Tuning a nanobody against ribosomal protein eL18

The target was eL18, a protein of the large ribosomal subunit, from Nitrososphaerota. The site combined its N-terminal tail and first helix with a neighboring patch of loop, helix and strand. All structures and binding outcomes described here were predicted by computer, and none came from an experiment.

Target sequence: MMFANTMVDNTIWTLRSAFKKNKAPIWRALEEELAGPRANRREINVRRLAEITKAGEVVVIPGKILGTGSLGHKLTICAFSISETAAKKVVESGGKVVTFEDLIKKHPDGKGVRIIG

Starting nanobody: EVQLVESGGRLVRTGGSLRLSCAASGFISSIPPMGWFRQAPGKEREVVAAINASGTSTTHASFVKGRFTISRDNAKNTVYLQMNSLKPEDTAVYYCAATLSIFVGSESDYDYWGQGTQVTVSS

Folding the sequences together gives this model.
Amino acid sequence: MMFANTMVDNTIWTLRSAFKKNKAPIWRALEEELAGPRANRREINVRRLAEITKAGEVVVIPGKILGTGSLGHKLTICAFSISETAAKKVVESGGKVVTFEDLIKKHPDGKGVRIIG
Amino acid sequence: EVQLVESGGRLVRTGGSLRLSCAASGFISSIPPMGWFRQAPGKEREVVAAINASGTSTTHASFVKGRFTISRDNAKNTVYLQMNSLKPEDTAVYYCAATLSIFVGSESDYDYWGQGTQVTVSS
């Protein structure tokens, strides 16, 4: 039984609305990534994330975060998907995992938000 | 630690109604997108309905369309499944689940699961 994918559509609409309101190109870029045929193909593990980020960054991953590795610093992270193991590691390092709605609310102009991937 | 606790499953007659509840706790921030699944004896677990974190977007499997409605009350950290016009084929263990993904269509999208509540629909 095919299950309608209205949650993905709602996220696309949210990103589109944010771009129309704030003209921040990051939201349009994320919308295009999510609407594309390869929305779930990008994967990054915690080890790689730790290697390319610094403490206190706000990052968005247009893909999935996997739990392999260690994170030694605080990050605010938003992703299309994150494993339970990765989410625990982010929180244990003093960071947090946020929704796209929360990310946009806090950073409506996209300033201070870095796309990884 | 995350806990999902279902309640409300019981024996009902064909044509009857039942509301399931899922009490959620232990999430890092707000309660994430949630889903209801069911598993009949000898069958694979299947998605019944899903709802986003704010409750503004829902989806339902075609086999329950018009009969079941997912909803949530974020003040109570609770997700519901209203089941109307119940049929014997709705007999299953019903599971509440939560995902850290914007994808809600398959069992593999969900990382947190309740223990389930039995719904039995008699003829």
């Amino acid at each position: 039984m095919m299950f309608a994918n209205t949650m993905v559509d709602n996220t696309i609409w949210t990103l589109r609305s944010a771009f129309k309101k704030n003209k921040a190109p990051i939201w349009r870029a994320l919308e295009e990534e999510l609407a594309g045929p390869r929305a779930n193909r990008r994967e990054i593990n915690v080890r790689r994330l730790a290697e390319i980020t610094k403490a206190g960054e706000v990052v968005v991953i247009p893909g999935k975060i996997l739990g392999t590795g260690s994170l030694g610093h605080k990050l605010t992270i938003c992703a299309f998907s994150i494993s339970e193991t990765a989410a625990k590691k982010v929180v244990e390092s003093g960071g947090k995992v946020v929704t796209f709605e929360d990310l946009i609310k806090k950073h409506p102009d996209g300033k201070g938000v870095r796309i990884i991937g | 630690e995350v806990q999902l606790v279902e309640s409300g499953g019981r024996l009902v007659r064909t044509g009857g109604s039942l509301r399931l509840s899922c009490a959620a706790s232990g999430f890092i921030s707000s309660i994430p997108p949630m889903g209801w699944f069911r598993q009949a004896p000898g069958k694979e677990r299947e998605v019944v309905a899903a709802i986003n974190a704010s409750g503004t977007s829902t989806t339902h499997a075609s086999f329950v369309k018009g009969r079941f409605t997912i909803s949530r009350d974020n003040a109570k950290n609770t997700v519901y499944l209203q089941m109307n016009s119940l049929k014997p084929e709705d007999t299953a263990v019903y599971y509440c689940a939560a995902t850290l993904s914007i994808f809600v269509g398959s069992e593999s999208d969900y990382d947190y699961w309740g223990q389930g509540t039995q719904v039995t629909v008699s003829s």

Numbering ran sequentially along each chain, without an antibody scheme. In the starting model, the nanobody's CDR3 lay along target residues Phe80 to Ile82, making backbone hydrogen bonds through its own Leu100 and Ile102. CDR2 and the nearby framework covered target Phe3, Thr6, Met7 and Asn10, while CDR1 reached target Val91. Each variant added two mutations to the working design, meaning the best so far, so outcomes belonged to pairs.

P32Y+P33N was predicted to improve binding and became the working design. Neither CDR1 position held a steady target contact before or after, but binder Phe27 and Ile31 gained packing on target Val91 and Val97, while binder Leu100 lost its backbone hydrogen bond. Removing two prolines may have let the loop settle differently.

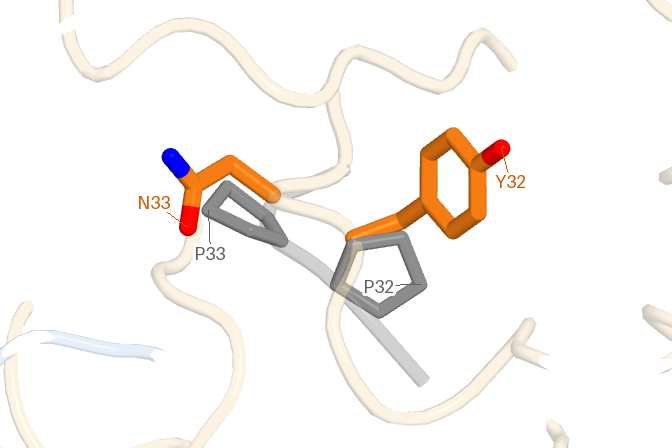
P32Y+P33N is shown with old side chains gray and new ones orange, and no target residue (blue in the close-ups) near enough to draw. Here and below, any dashes link polar atoms that lie close in one sampled model; the text goes by what most predictions agree on, which may be fewer bonds.

S101R+Y112F was predicted to impair binding severely and was dropped. In CDR3, Ser101 had grazed target Phe80 and Ser81, and Tyr112 had packed against and hydrogen-bonded to target Glu84. The variant could not be placed reliably, so crowding by arginine and loss of the tyrosine hydroxyl remained only possible causes.

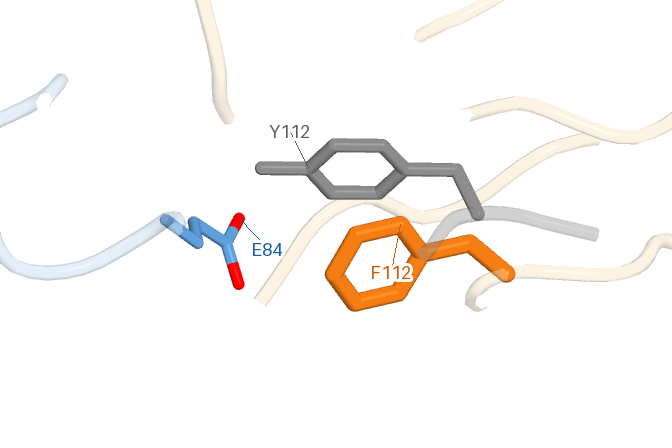
Y112F is shown beside target Glu84.

For S54R+T59V in CDR2, the predicted effect was negative. Arg54 traded serine's hydrogen bond to target Glu101 for packing there and a salt bridge with target Asp102. Val59 still packed against target Phe3 and Thr6 but, lacking a hydroxyl, lost threonine's hydrogen bonds to Thr6 and the target's Ala4 backbone. Those losses may have outweighed the salt bridge.

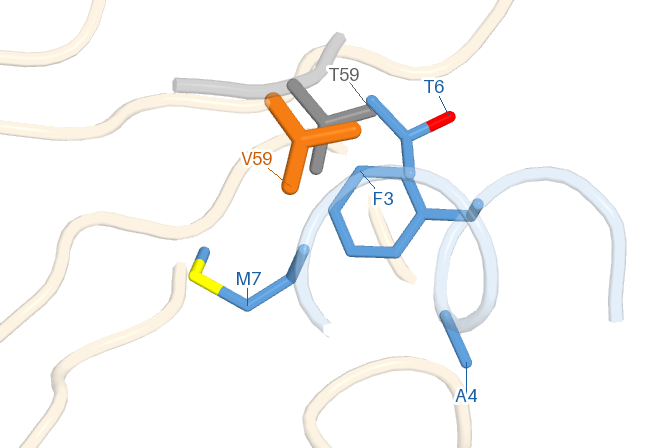
T59V appears with target Phe3, Ala4, Thr6 and Met7.

S54N+L100S was predicted to bind more weakly. The hydrogen bond from binder position 54 moved from target Glu101 to Asp102, and binder Ser100 stayed against target Ile82, bonding to its backbone. Packing on target Asn10, Glu84 and Val91 was lost elsewhere, and serine probably covered the hydrophobic Ile82 less well than leucine had.

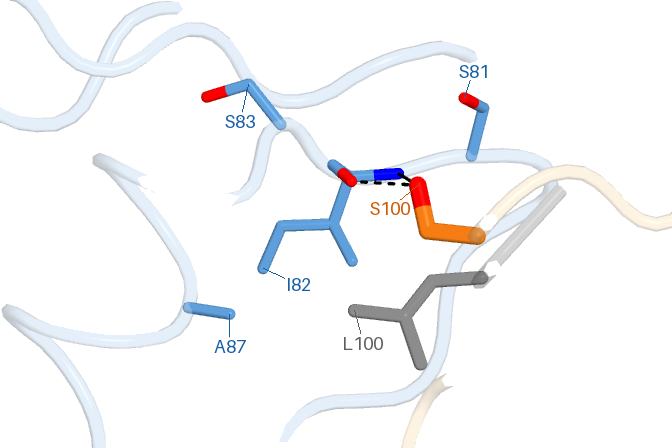
L100S is shown with target Ser81, Ile82, Ser83 and Ala87.

With A53T+I102F, predicted binding was far weaker, and no dependable complex emerged. Ala53 in CDR2 had only brushed target Thr99, whereas binder Ile102 had sat among target Val8, Leu34 and Phe80, with a backbone bond to Phe80. A phenyl ring may have been too large for that hydrophobic pocket.

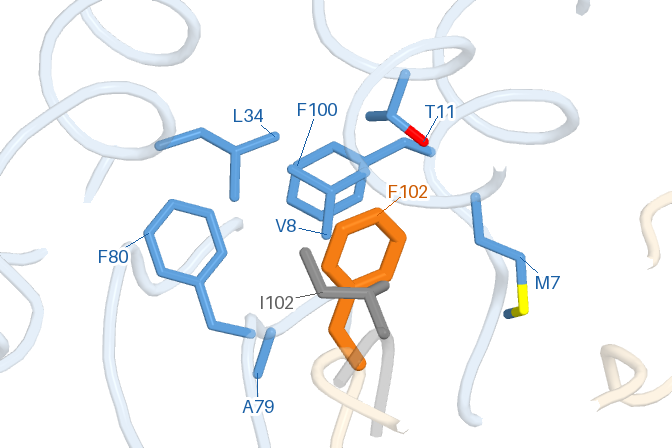
I102F is drawn among target residues including Val8, Thr11, Leu34 and Phe80.

S54I+L100Y left predicted binding essentially unchanged and was not kept. Binder Ile54 lost the hydrogen bond to target Glu101, while binder Tyr100 kept the packing on target Ile82 and extended it to Glu84. Either both changes mattered little, or a loss and a gain canceled.

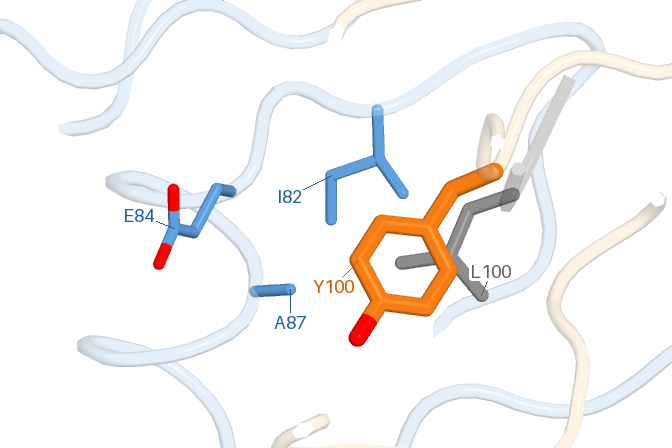
L100Y appears beside target Ile82, Glu84 and Ala87.

I31V+N52T was predicted to impair binding. The shorter Val31 in CDR1 only skimmed target Val97, where isoleucine had packed, and Thr52 in CDR2 rested on target Met7 as asparagine had. The lighter contact was the visible difference, but that did not identify which mutation was responsible.

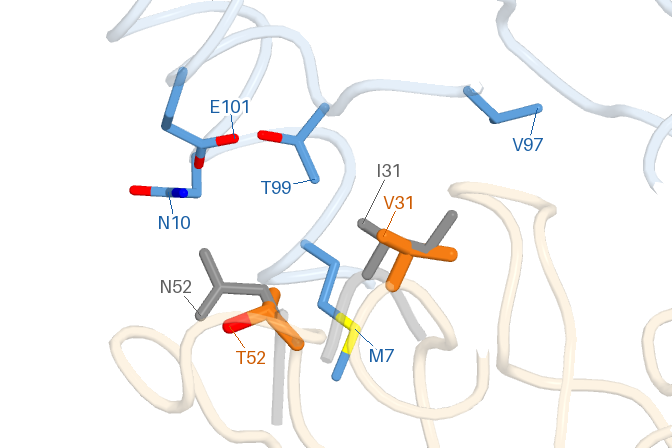
I31V+N52T is shown with target Met7, Asn10, Val97, Thr99 and Glu101.

The predicted effect of S57Q+I102T was strongly negative. Binder Ser57 had lain against target Asn10, but the variant gave no trustworthy structure for comparison. A smaller, polar threonine at binder position 102 would plausibly be a poor match for target Val8, Leu34 and Phe80.

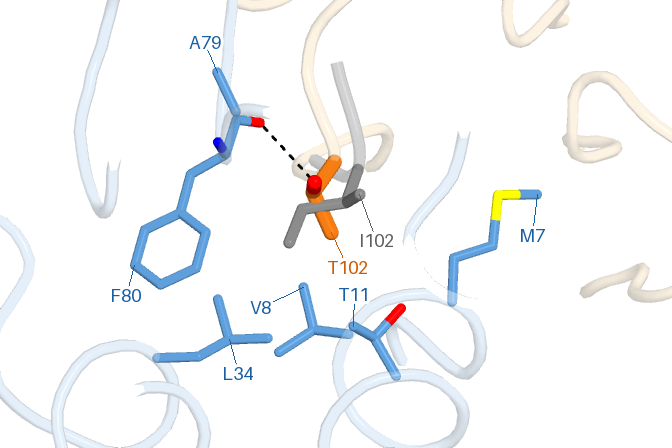
I102T is drawn with target residues including Val8, Thr11, Leu34 and Phe80.

S57G+S101N was predicted to bind more weakly. Without a side chain, binder Gly57 kept only glancing contact with target Met7 and Asn10, while binder Asn101 packed more closely on target Ser81 than serine had. Lost packing or a more flexible CDR2 could have been the cost, although asparagine could also have contributed.

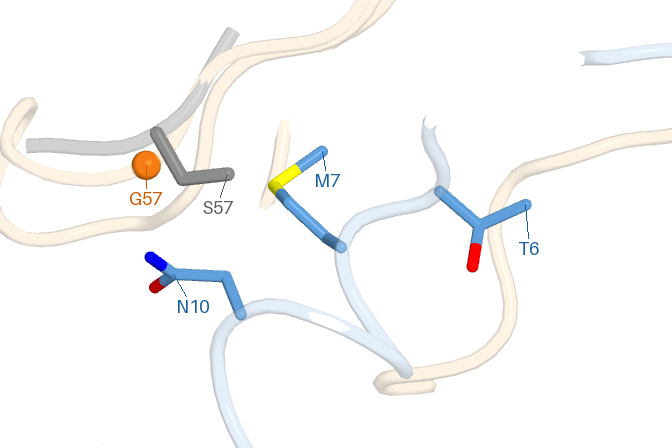
S57G appears with target Thr6, Met7 and Asn10.

I102L+F103I was predicted to impair binding greatly, leaving the nanobody's placement uncertain. Binder Ile102 had occupied the pocket by target Phe80, and binder Phe103 had contacted target Val8 and Asn40. Both replacements were hydrophobic, which suggested that this part of CDR3 needed a particular shape as well.

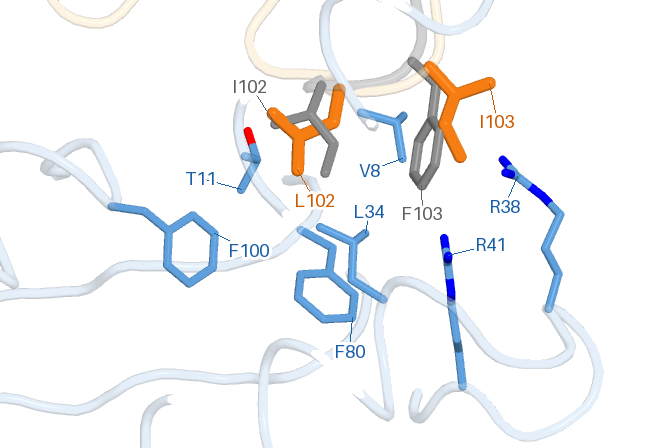
I102L+F103I is shown among target residues including Val8, Leu34, Arg41 and Phe80.

For I31M+N52M, the predicted effect was negative. The methionines kept the existing partners, target Val97 and Met7 respectively. Nearby, binder Ser54 lost its hydrogen bond to target Glu101, and binder Ser57 exchanged packing on target Asn10 for a hydrogen bond. With further contacts gained elsewhere, these changes gave no clear explanation.

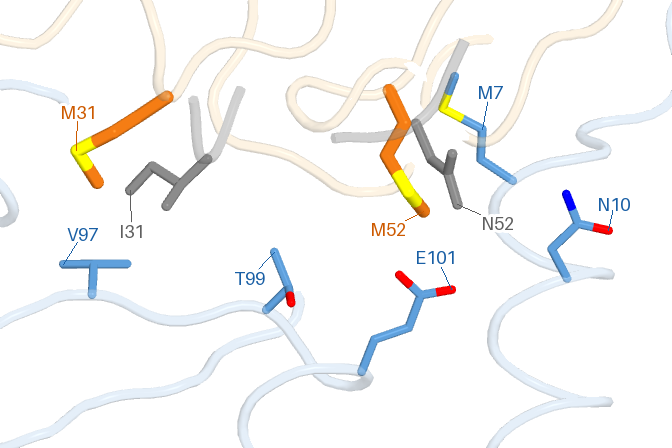
I31M+N52M is drawn with target Met7, Asn10, Val97, Thr99 and Glu101.

S30P+S57T was predicted to bind more tightly and joined P32Y+P33N in the working design. Where binder Ser57 had packed only on target Asn10, threonine also reached Thr6 and Met7 and hydrogen-bonded to Asn10. Its extra methyl group seemed to suit this helix face. Binder position 30 had no lasting contact either way, but proline may have steadied CDR1, whose Ile28 gained target Ala87 as its Phe27 left target Val91.

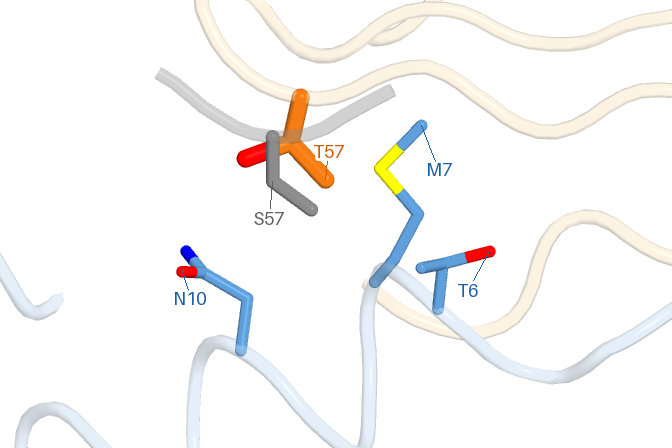
S57T is shown against target Thr6, Met7 and Asn10.

The predicted effect of I31V+Y112G was positive, and both mutations were carried forward. Binder Val31 kept the packing that isoleucine by then made on target Val97, Val98 and Thr99. Gly112 gave up tyrosine's contact with target Glu84, but the binder's Val2 backbone hydrogen-bonded to that residue, and binder Asp111 bonded to its backbone. Removing the ring may have let them approach. Since I31V had also appeared in a losing pair, its partner mutation or the surrounding loop apparently mattered.

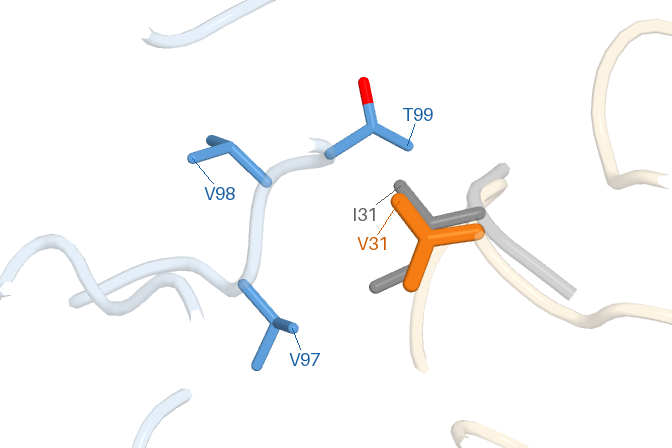
I31V appears beside target Val97, Val98 and Thr99.

N33V+F103E was predicted to impair binding. Binder Asn33 had by this stage come to rest on target Met7, a contact that valine lost. Binder Glu103 formed salt bridges with target Arg38 and Arg41 but gave up phenylalanine's packing on target Val8, Leu34 and Phe80. The charge pairs seemingly did not repay the lost packing.

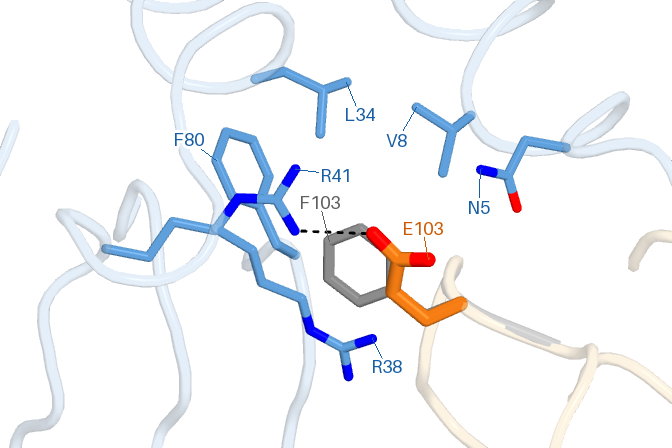
F103E is drawn with target residues including Val8, Leu34, Arg38, Arg41 and Phe80.

N33F+N52M was predicted to bind more weakly. Both binder asparagines had packed on target Met7. Phe33 still did, but Met52 hardly reached it. Binder Ser29 also lost its hydrogen bond to the target's Val97 backbone, and binder Ala50 left target Phe3, suggesting that the added bulk displaced neighboring residues.

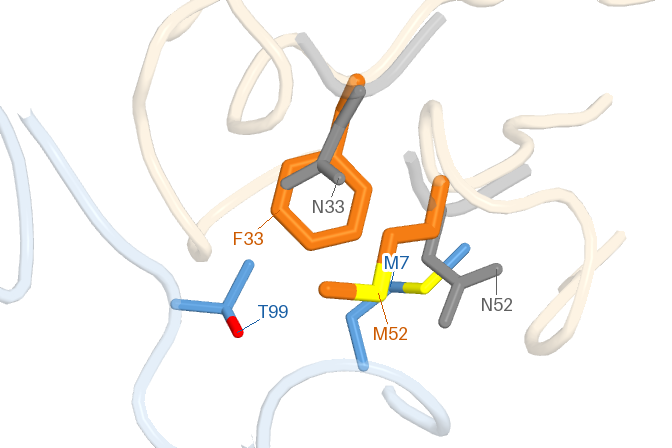
N33F+N52M is shown with target Met7 and Thr99.

With N33D+L100F, the predicted effect was strongly negative. Binder Asp33 lost target Met7, while binder Phe100 kept leucine's packing and backbone bond with target Ile82 and added Ala87. In CDR1, Ile28 left target Glu84, Ala87 and Lys88 as binder Phe27 moved onto that helix. A charge near methionine or crowding by the ring may have contributed, though the contacts did not explain so large a drop.

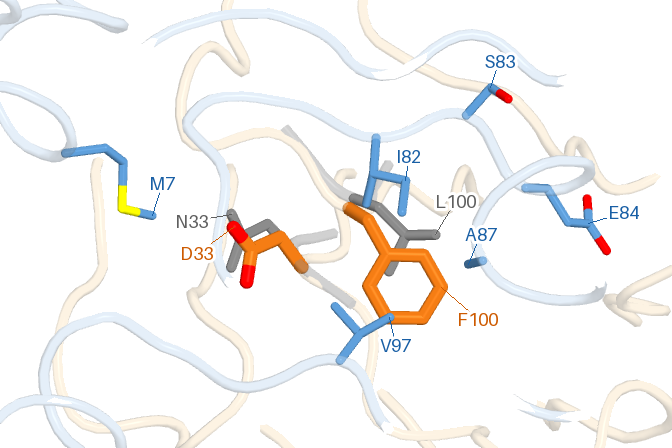
N33D+L100F appears with target residues including Met7, Ile82, Glu84 and Ala87.

The best design overall carried S30P+I31V+P32Y+P33N+S57T+Y112G. It was predicted to bind far more tightly than the starting nanobody, with a confidently modeled interface.

Final sequence: EVQLVESGGRLVRTGGSLRLSCAASGFISPVYNMGWFRQAPGKEREVVAAINASGTTTTHASFVKGRFTISRDNAKNTVYLQMNSLKPEDTAVYYCAATLSIFVGSESDYDGWGQGTQVTVSS

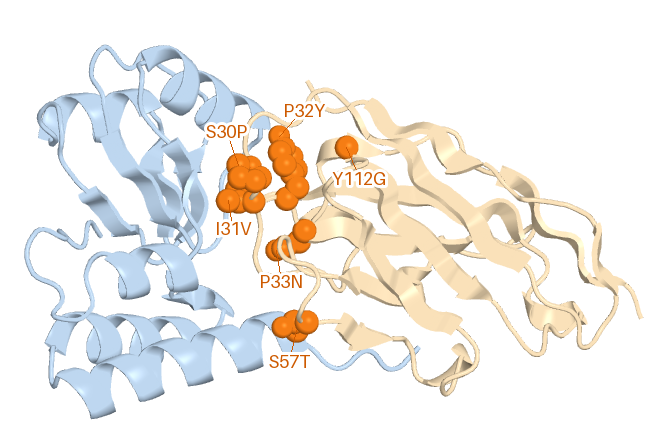
The whole final complex is shown with the target pale blue, the binder pale orange and the side chains that differ from the start as orange spheres.

Taken together, the predictions favored a CDR3 that bonded backbone to backbone with target Phe80 and Ile82 and set its own Ile102 and Phe103 into the hydrophobic patch around target Val8, Leu34 and Phe80. Every pair that replaced Ile102 fared far worse. Alongside, they favored a small serine at binder position 101 and leucine at 100, with tyrosine tolerated there in one pair.

Against the target's N-terminal region, the predictions favored compact polar side chains: binder Asn33 and Asn52 on target Met7, and binder Thr57 and Thr59 around target Thr6, with binder Val47 and Ala50 covering target Phe3. In CDR1 they favored aliphatic residues, Ile28 on the target helix bearing Ala87 and Val31 on the strand bearing Val97, in a loop with proline at 30 rather than at 32 and 33. Binder position 112 did not need a ring. Within the limits of paired mutations, the changes to avoid were reshaping binder positions 102 and 103, putting bulk or charge beside target Met7, and trading established packing or hydrogen bonds for salt bridges.